A surface that mixes exposed charges with nonpolar side chains poses a double problem: a binder must cover the nonpolar groups without leaving the polar ones deprived of both water and a partner. The site considered here, on a bacterial TIGR03067 domain-containing protein, is of this kind, with largely hydrophobic strands bordered by loops bearing aspartate and lysine.

The target sequence is: MHPSRRGVMHWLTPVLSGCVLAWAQPAEAVQTKLQGTWTATKAERDGKAADDVVGHRLSVTGNRFQIQSQAGKSLYAGALRMHAGAKPTAIDFEHRQGALTGKAWKGIYVLDGDTLTICDNAANLAKTRPAAFAAKTGSGYVLITFKRTKP

The starting design, a 70-residue minibinder, is: MNPSKAAEEKLRRMIRVAEKSGDKEALKKLREIEEMYKRSKDKIELLEALYDFIEKNAEFALKAGGPFFW

Predicted complex (target, then binder):
Amino acid sequence: MHPSRRGVMHWLTPVLSGCVLAWAQPAEAVQTKLQGTWTATKAERDGKAADDVVGHRLSVTGNRFQIQSQAGKSLYAGALRMHAGAKPTAIDFEHRQGALTGKAWKGIYVLDGDTLTICDNAANLAKTRPAAFAAKTGSGYVLITFKRTKP
Amino acid sequence: MNPSKAAEEKLRRMIRVAEKSGDKEALKKLREIEEMYKRSKDKIELLEALYDFIEKNAEFALKAGGPFFW
Repeated sequence: MHPSRRGVMHWLTPVLSGCVLAWAQPAEAVQTKLQGTWTATKAERDGKAADDVVGHRLSVTGNRFQIQSQAGKSLYAGALRMHAGAKPTAIDFEHRQGALTGKAWKGIYVLDGDTLTICDNAANLAKTRPAAFAAKTGSGYVLITFKRTKP
Repeated sequence: MNPSKAAEEKLRRMIRVAEKSGDKEALKKLREIEEMYKRSKDKIELLEALYDFIEKNAEFALKAGGPFFW
């Protein structure tokens, strides 16, 4: 009988993070489906079309993100945080590179096959996380539809 | 055919914030981007110039808020 060496991964769950882990476990499975590259095909900001966002690419690798403009300029990068227990599922963009370093976008998302829809507070960081997939006038929200970019 | 209204709105809003705040250096840079855009009418060139400005002037961009992010 060979002892399992997976015990190493069991003790990577620190006691100090117990409360955080209680609501983070389902988010890890959802992040797997988010892996890859996504192209923004439609966007709204504060009740208006946001065609400046169309063509932006979101790349997800592990728990990290990178965002490039249509022309390929790296705009933002950082860590993704997900809260699968929240309804709708919550997603945070914690910025580590770019103009928003040290800031975060707080959002919600939904996946449907190769379509990813995100709504977040990027238009006003003082706003709380949106509760619905809408970016009405004055809301401070951005609503973006992505399609998975073919490899 | 038509230039992006969102990109033009982004430029106009930044200019308004620079004017109201008295930030002469930011205003000068934004006016230069405006002049470039008047000549080229290239939406992508405008957006790339604005993104470069935001990256180099993050303190101003945060003060201006809103549609300057994503």

All structures and binding effects described here are inferred by computation, and none has been measured.

In the starting model, Ser4, Ala6 and Lys10 of the binder's first helix meet the target loop carrying Asp51 and Asp52. The third helix presents Leu47, Glu48, Tyr51 and Glu55, the fourth adds Ala58 and Leu62, and a loop ending in Trp70 reaches the target's strands. Each round alters the best binder so far, the incumbent, and is judged against it.

The first round puts tyrosine in place of Ala6, and predicted binding is greatly diminished. The alanine lies against the target's Ala50 and Asp52, with a backbone hydrogen bond to Asp51. Tyrosine reaches the target's Arg45, but that bond disappears, as does the salt bridge from binder Lys10 to target Asp52. The ring is probably too bulky for so close an approach.

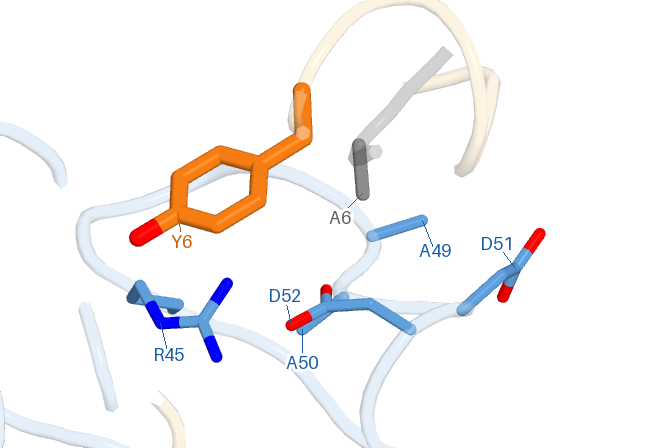
Tyrosine in place of Ala6, with the old side chain gray, the new one orange, and target residues, including Arg45, Asp51 and Asp52, blue. Throughout, dashed lines are the polar contacts of just the one model drawn; the description keeps to bonds found in a majority of the models.

Once arginine stands in place of Tyr51, the modelled interaction is severely undermined. The tyrosine hydrogen-bonds to the target's His56 and Asp52 backbone while resting against Ser69, Lys73 and Leu75. The variant cannot be placed reliably on the target, which suggests that a flexible cation is no substitute for a rigid ring tipped with a hydroxyl.

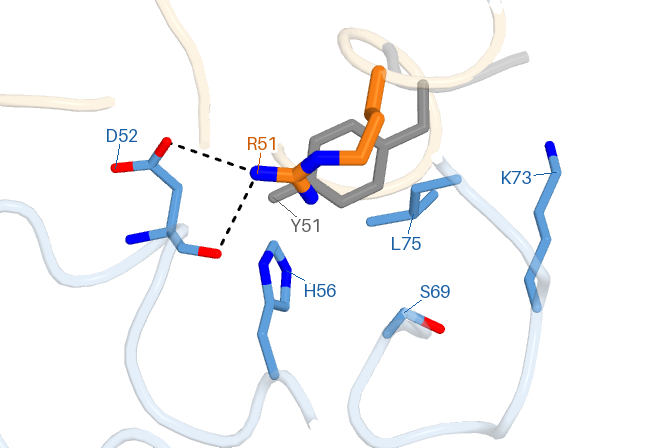
Arginine in place of Tyr51, with target Asp52, His56, Ser69, Lys73 and Leu75.

For phenylalanine in place of Leu47, the prediction is much weaker binding than the incumbent's. Leucine touches the target's Asp52, whereas the ring meets His56 and Leu75. Binder Lys10 loses its salt bridge and binder Glu48 its contact with target Ala71, so accommodating the ring appears to disturb other interactions.

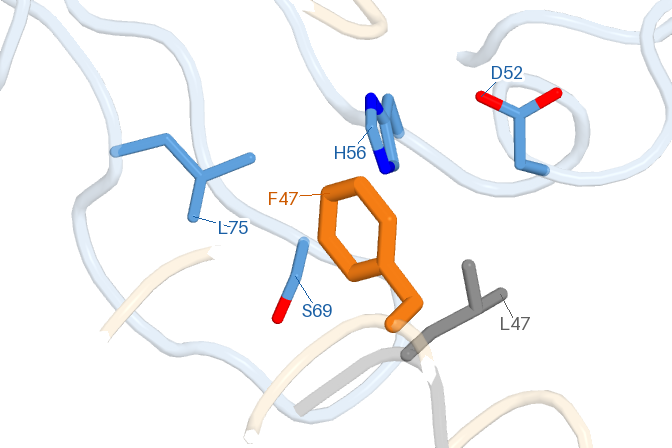
Phenylalanine in place of Leu47, with target Asp52, His56, Ser69 and Leu75.

The next round tries isoleucine in place of Leu47, and expected affinity worsens sharply. No dependable bound arrangement emerges to compare with leucine's contact at target Asp52. Since the two residues are isomers, size alone cannot explain this position; branching near the backbone may suit the helix or the interface poorly.

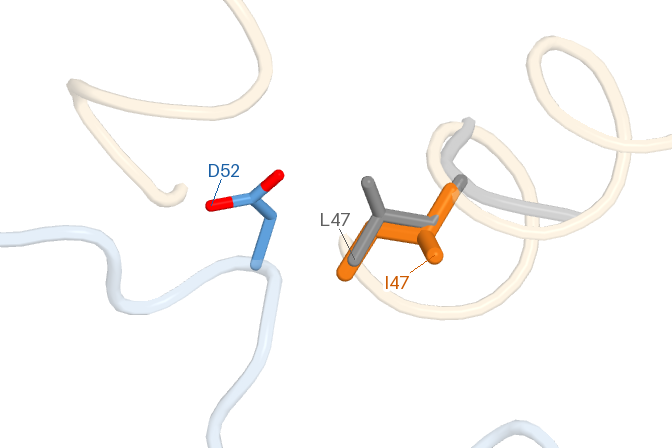
Isoleucine in place of Leu47, superimposed on the earlier design's pose beside target Asp52.

In the variant with phenylalanine in place of Ile54, predicted recognition of the target is poorer. This third-helix isoleucine only grazes the target's Ala99, while the ring settles against Tyr76, Ala99 and Leu100. The added contacts do not explain the decline.

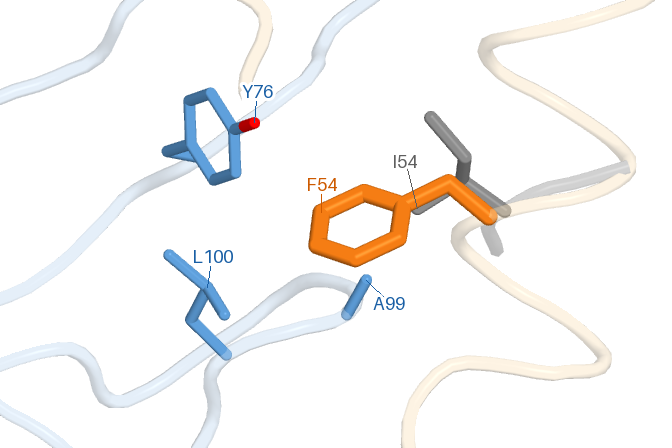
Phenylalanine in place of Ile54, with target Tyr76, Ala99 and Leu100.

The mutant with glutamate in place of Pro67 shows enhanced binding in the calculation. The proline, in the terminal loop, sits at the fringe of the target's Arg45 and Ala123. Glutamate gains a backbone hydrogen bond with Arg45, and binder Tyr51 now lies against target His56. A freer backbone and a negative charge near arginine may both help. This design becomes the incumbent.

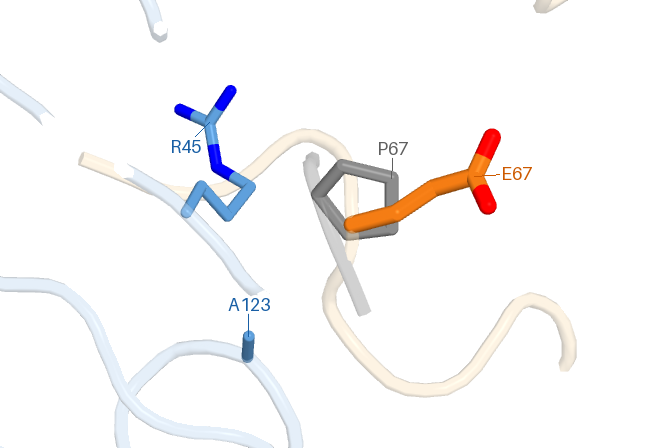
Glutamate in place of Pro67, with target Arg45 and Ala123.

Once leucine is put in place of Ala26 and alanine in place of Lys43, the modelled interaction is about the same as the incumbent's. These positions, in the second and third helices, have no persistent target contact before or after. Neither substitution is retained.

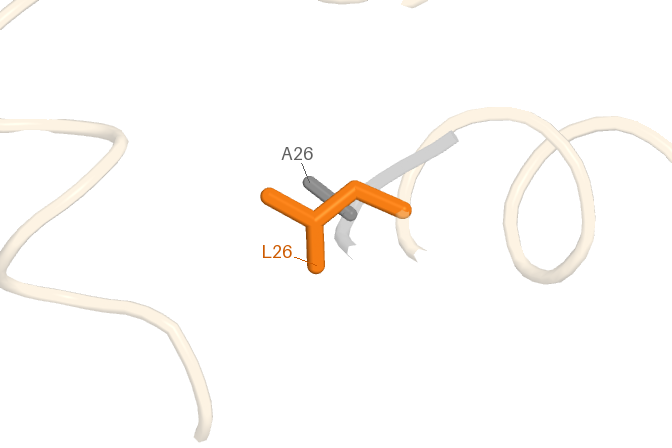
Leucine in place of Ala26, with no target residue near enough to draw.

With arginine in place of Glu48, binding is predicted to be far weaker. Glutamate hydrogen-bonds to the target's Ser69 and lies against Ala71 and Lys73; arginine merely brushes Ala71. Reversing the charge beside a target lysine plausibly turns attraction into repulsion.

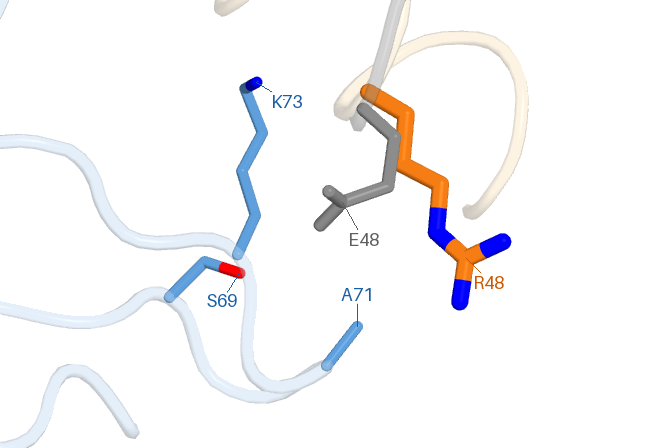
Arginine in place of Glu48, with target Ser69, Ala71 and Lys73.

A further round puts aspartate in place of Glu48, and expected affinity is roughly maintained. The shorter acid still touches the target's Lys73 but gives up Ser69 and Ala71, and binder Glu55 loses its salt bridge to that lysine. This tolerance suggests that negative charge matters more here than the hydrogen bond. The incumbent keeps its glutamate.

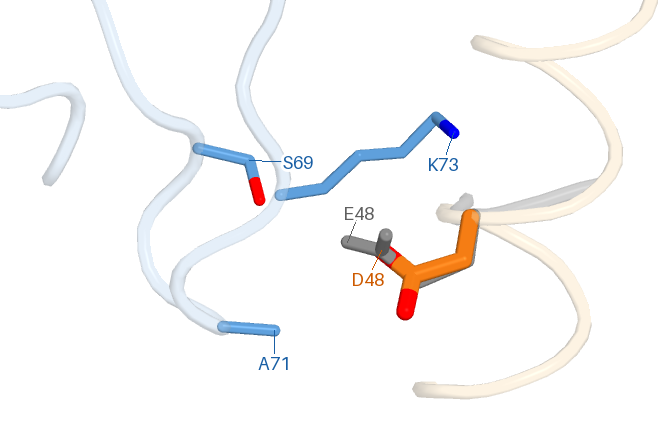
Aspartate in place of Glu48, with target Ser69, Ala71 and Lys73.

In the variant with arginine in place of Lys10 and leucine in place of Gly66, computed recognition is much poorer. Arginine preserves the salt bridge to target Asp52, but leucine loses the loop glycine's slight contact with target Arg45, Ala122 and Ala123. The binder shifts, and its Tyr51 no longer bonds to the Asp52 backbone. The loop may need glycine's flexibility, although neither substitution can be blamed separately.

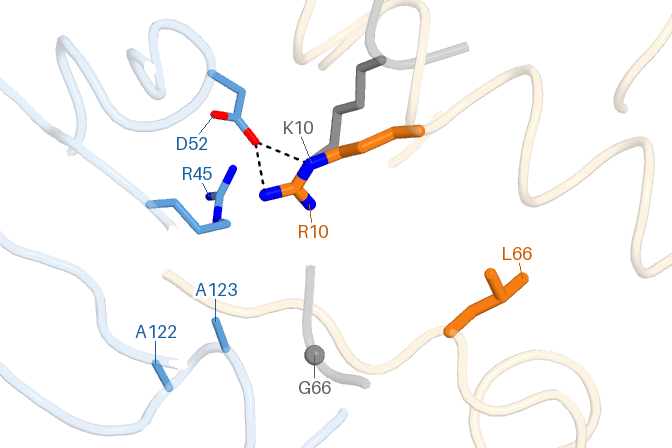
Arginine in place of Lys10 and leucine in place of Gly66, with target Arg45, Asp52, Ala122 and Ala123.

The mutant with leucine in place of Trp70 has greatly diminished predicted binding. Tryptophan fills a pocket lined by the target's Val53, Ile67, Phe93, Trp105, Ala122, Val142, Ile144 and Phe146, and hydrogen-bonds to Asp120, with backbone bonds to His56 and Tyr76. Of these partners leucine keeps only Trp105, Ala122 and Ile144, its backbone bonding to target Arg45 instead. It probably underfills the pocket, and its side chain offers the aspartate no donor.

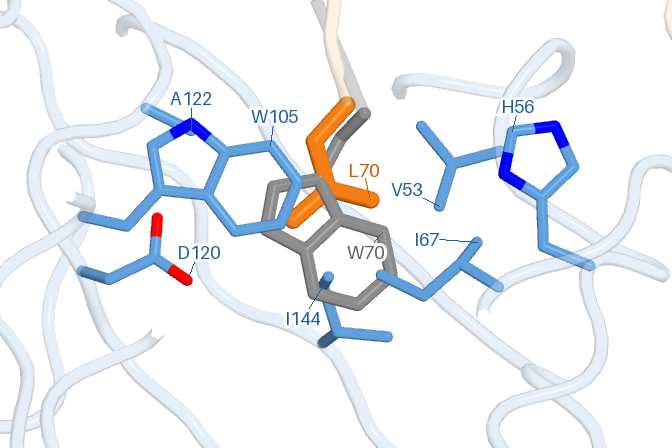
Leucine in place of Trp70, with target residues including Val53, Trp105, Asp120 and Ile144.

Once leucine stands in place of Glu48, the modelled interaction is severely undermined. Contact with the target's Ala71 and Lys73 survives, but the hydrogen bond to Ser69 does not. Aspartate loses that same bond without evident cost, so the missing charge is the likelier cause.

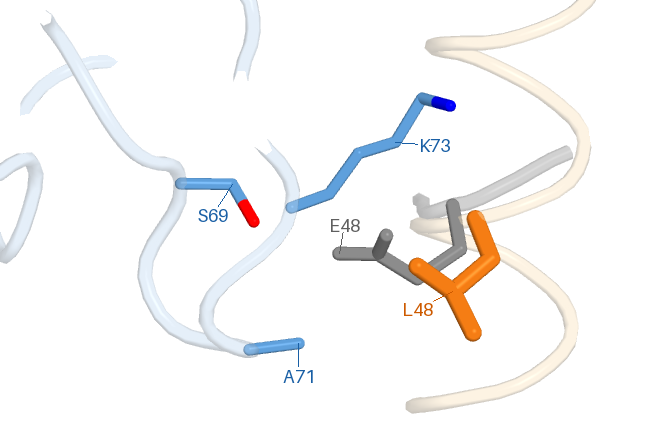
Leucine in place of Glu48, with target Ser69, Ala71 and Lys73.

For lysine in place of Trp70, the prediction is weaker binding than the incumbent's. Lysine runs alongside the target's Trp105, Ala122, Val142 and Ile144 and forms a salt bridge with Asp120, but misses the rest of the pocket. Binder Glu67 and Phe69 also lose backbone bonds to target Arg45. The penalty is milder than leucine's, perhaps because the aspartate still has a partner.

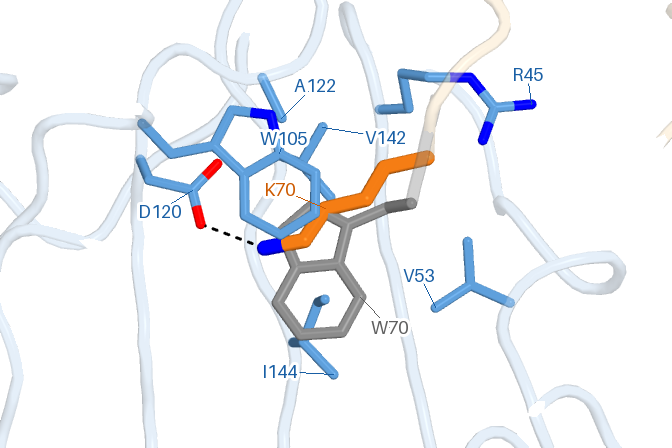
Lysine in place of Trp70, with target residues including Arg45, Trp105, Asp120 and Val142.

The next round tries glutamate in place of Arg16, and expected affinity improves. Neither residue engages the target steadily from this first-helix position, but a close approach between binder Arg13 and target Lys48, both positive, disappears. Reduced repulsion is a possible, indirect explanation. The substitution joins Glu67 in the incumbent.

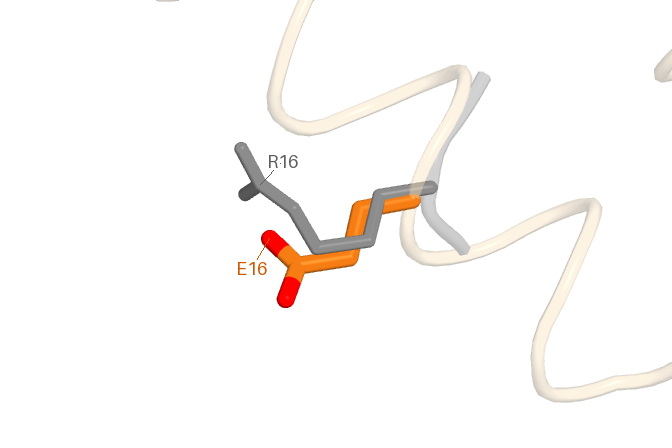
Glutamate in place of Arg16, with no target residue near enough to draw.

In the variant with phenylalanine in place of Leu47 and tyrosine in place of Glu55, predicted recognition is much poorer. Phenylalanine meets the target's Asp52 more fully than leucine does, while tyrosine trades a salt bridge with target Lys73 for contact with Leu75 and Gly98. Phenylalanine alone is already costly in the starting design, so the tyrosine's share remains uncertain.

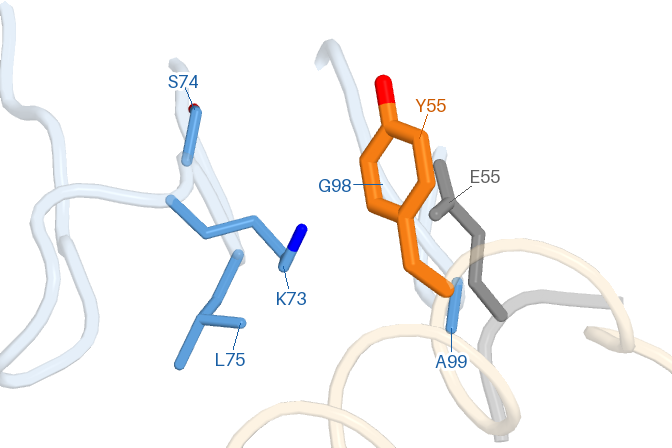
Tyrosine in place of Glu55, with target residues including Lys73, Leu75 and Gly98.

The mutant with lysine in place of Arg39 and methionine in place of Phe68 shows enhanced computed binding. Position 39, in the second helix, has no lasting target contact either way. In the loop, phenylalanine skims the target's Arg45 and Tyr76, and methionine only Tyr76. Elsewhere, binder Ala6 gains a backbone bond to target Asp51, and binder Leu47 and Glu67 settle against target Asp52 and Arg45 respectively, though other contacts lapse. The gain may reflect a subtle reseating and cannot be assigned to either substitution; both are carried forward.

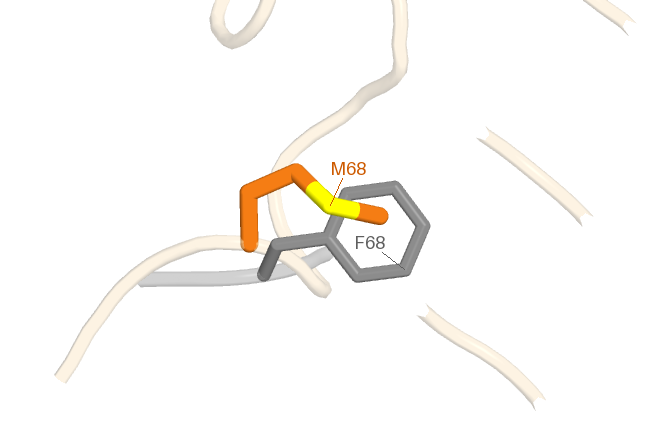
Methionine in place of Phe68, with no target residue near enough to draw.

Once tyrosine is put in place of Lys10, the modelled interaction is severely undermined. Lysine lies along the target's Asp52 and forms a salt bridge with it, despite the nearby positive Arg45. The variant yields no trustworthy placement, but a neutral ring could not supply that ion pair, which may account for the loss.

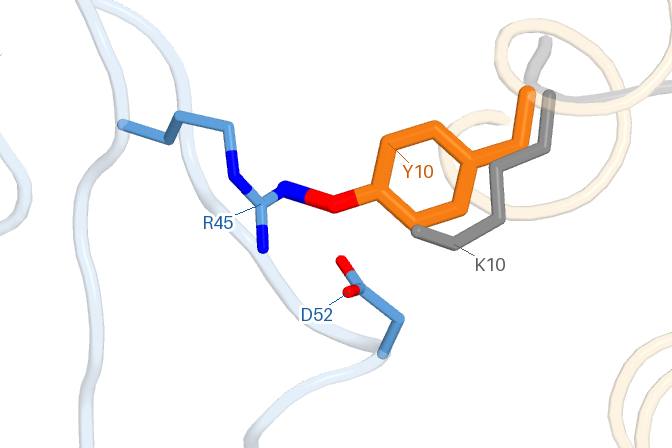
Tyrosine in place of Lys10, with target Arg45 and Asp52.

With arginine in place of Lys5, predicted binding is essentially unchanged. This first-helix lysine has a backbone hydrogen bond to the target's Asp51, which arginine touches only lightly. Binder Ala6 gains contact with that aspartate, perhaps in compensation, and the charge is conserved. The incumbent stands.

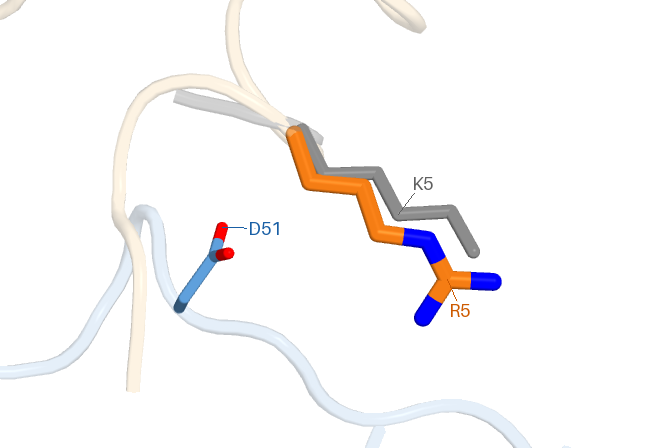
Arginine in place of Lys5, with target Asp51.

Another round puts leucine in place of Ser4, and expected affinity worsens sharply. Serine's contact with the target's Asp51 is marginal in the incumbent, and leucine finds no stable partner. Binder Ala6 loses its backbone bond to Asp51, and binder Leu47 and Leu62 part from target Asp52 and Lys103, despite gains elsewhere. Serine often caps the start of a helix, so its role may be to position this one.

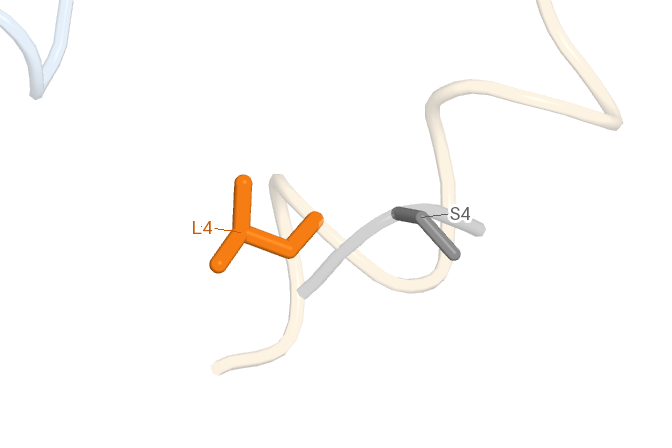
Leucine in place of Ser4, with the old binder superimposed on the new pose and no target residue near enough to draw.

The best design overall carries glutamate in place of both Arg16 and Pro67, lysine in place of Arg39 and methionine in place of Phe68. It is predicted to bind far better than the starting design, and its interface is modelled with confidence.

Its sequence is: MNPSKAAEEKLRRMIEVAEKSGDKEALKKLREIEEMYKKSKDKIELLEALYDFIEKNAEFALKAGGEMFW

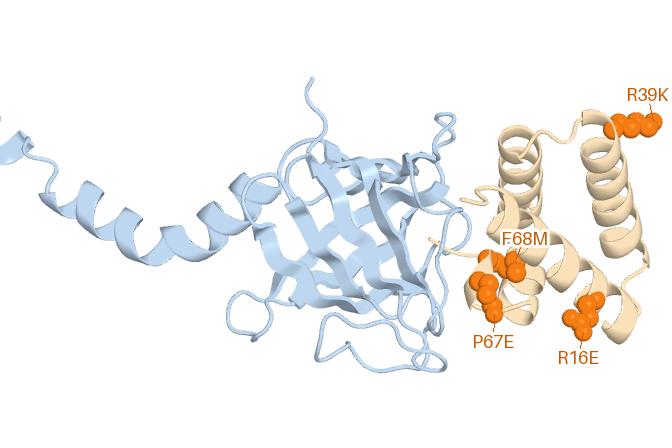
The final complex, with the target pale blue, the binder pale orange and the side chains that differ from the start as orange spheres.

The predictions favor a binder anchored by Trp70, which combines a broad nonpolar surface with a donor for the target's Asp120, and by Tyr51, which links the target's Asp52 backbone and His56. Near the target's acidic loop they favor small residues at binder positions 4 and 6, lysine at 10 and leucine at 47. Beside the target's Lys73 they favor an acid at position 48, either glutamate or aspartate, while Glu55 supplies a salt bridge whose separate value is untested.

The predicted gains come from the margins of the interface and beyond: glutamate at 67 near the target's Arg45, glutamate at 16, and Lys39 together with Met68. The models disfavor enlarging the small residues of the first helix, removing the negative charge at 48, replacing either aromatic anchor, and introducing phenylalanine at 47 or 54, even where the ring makes new contacts.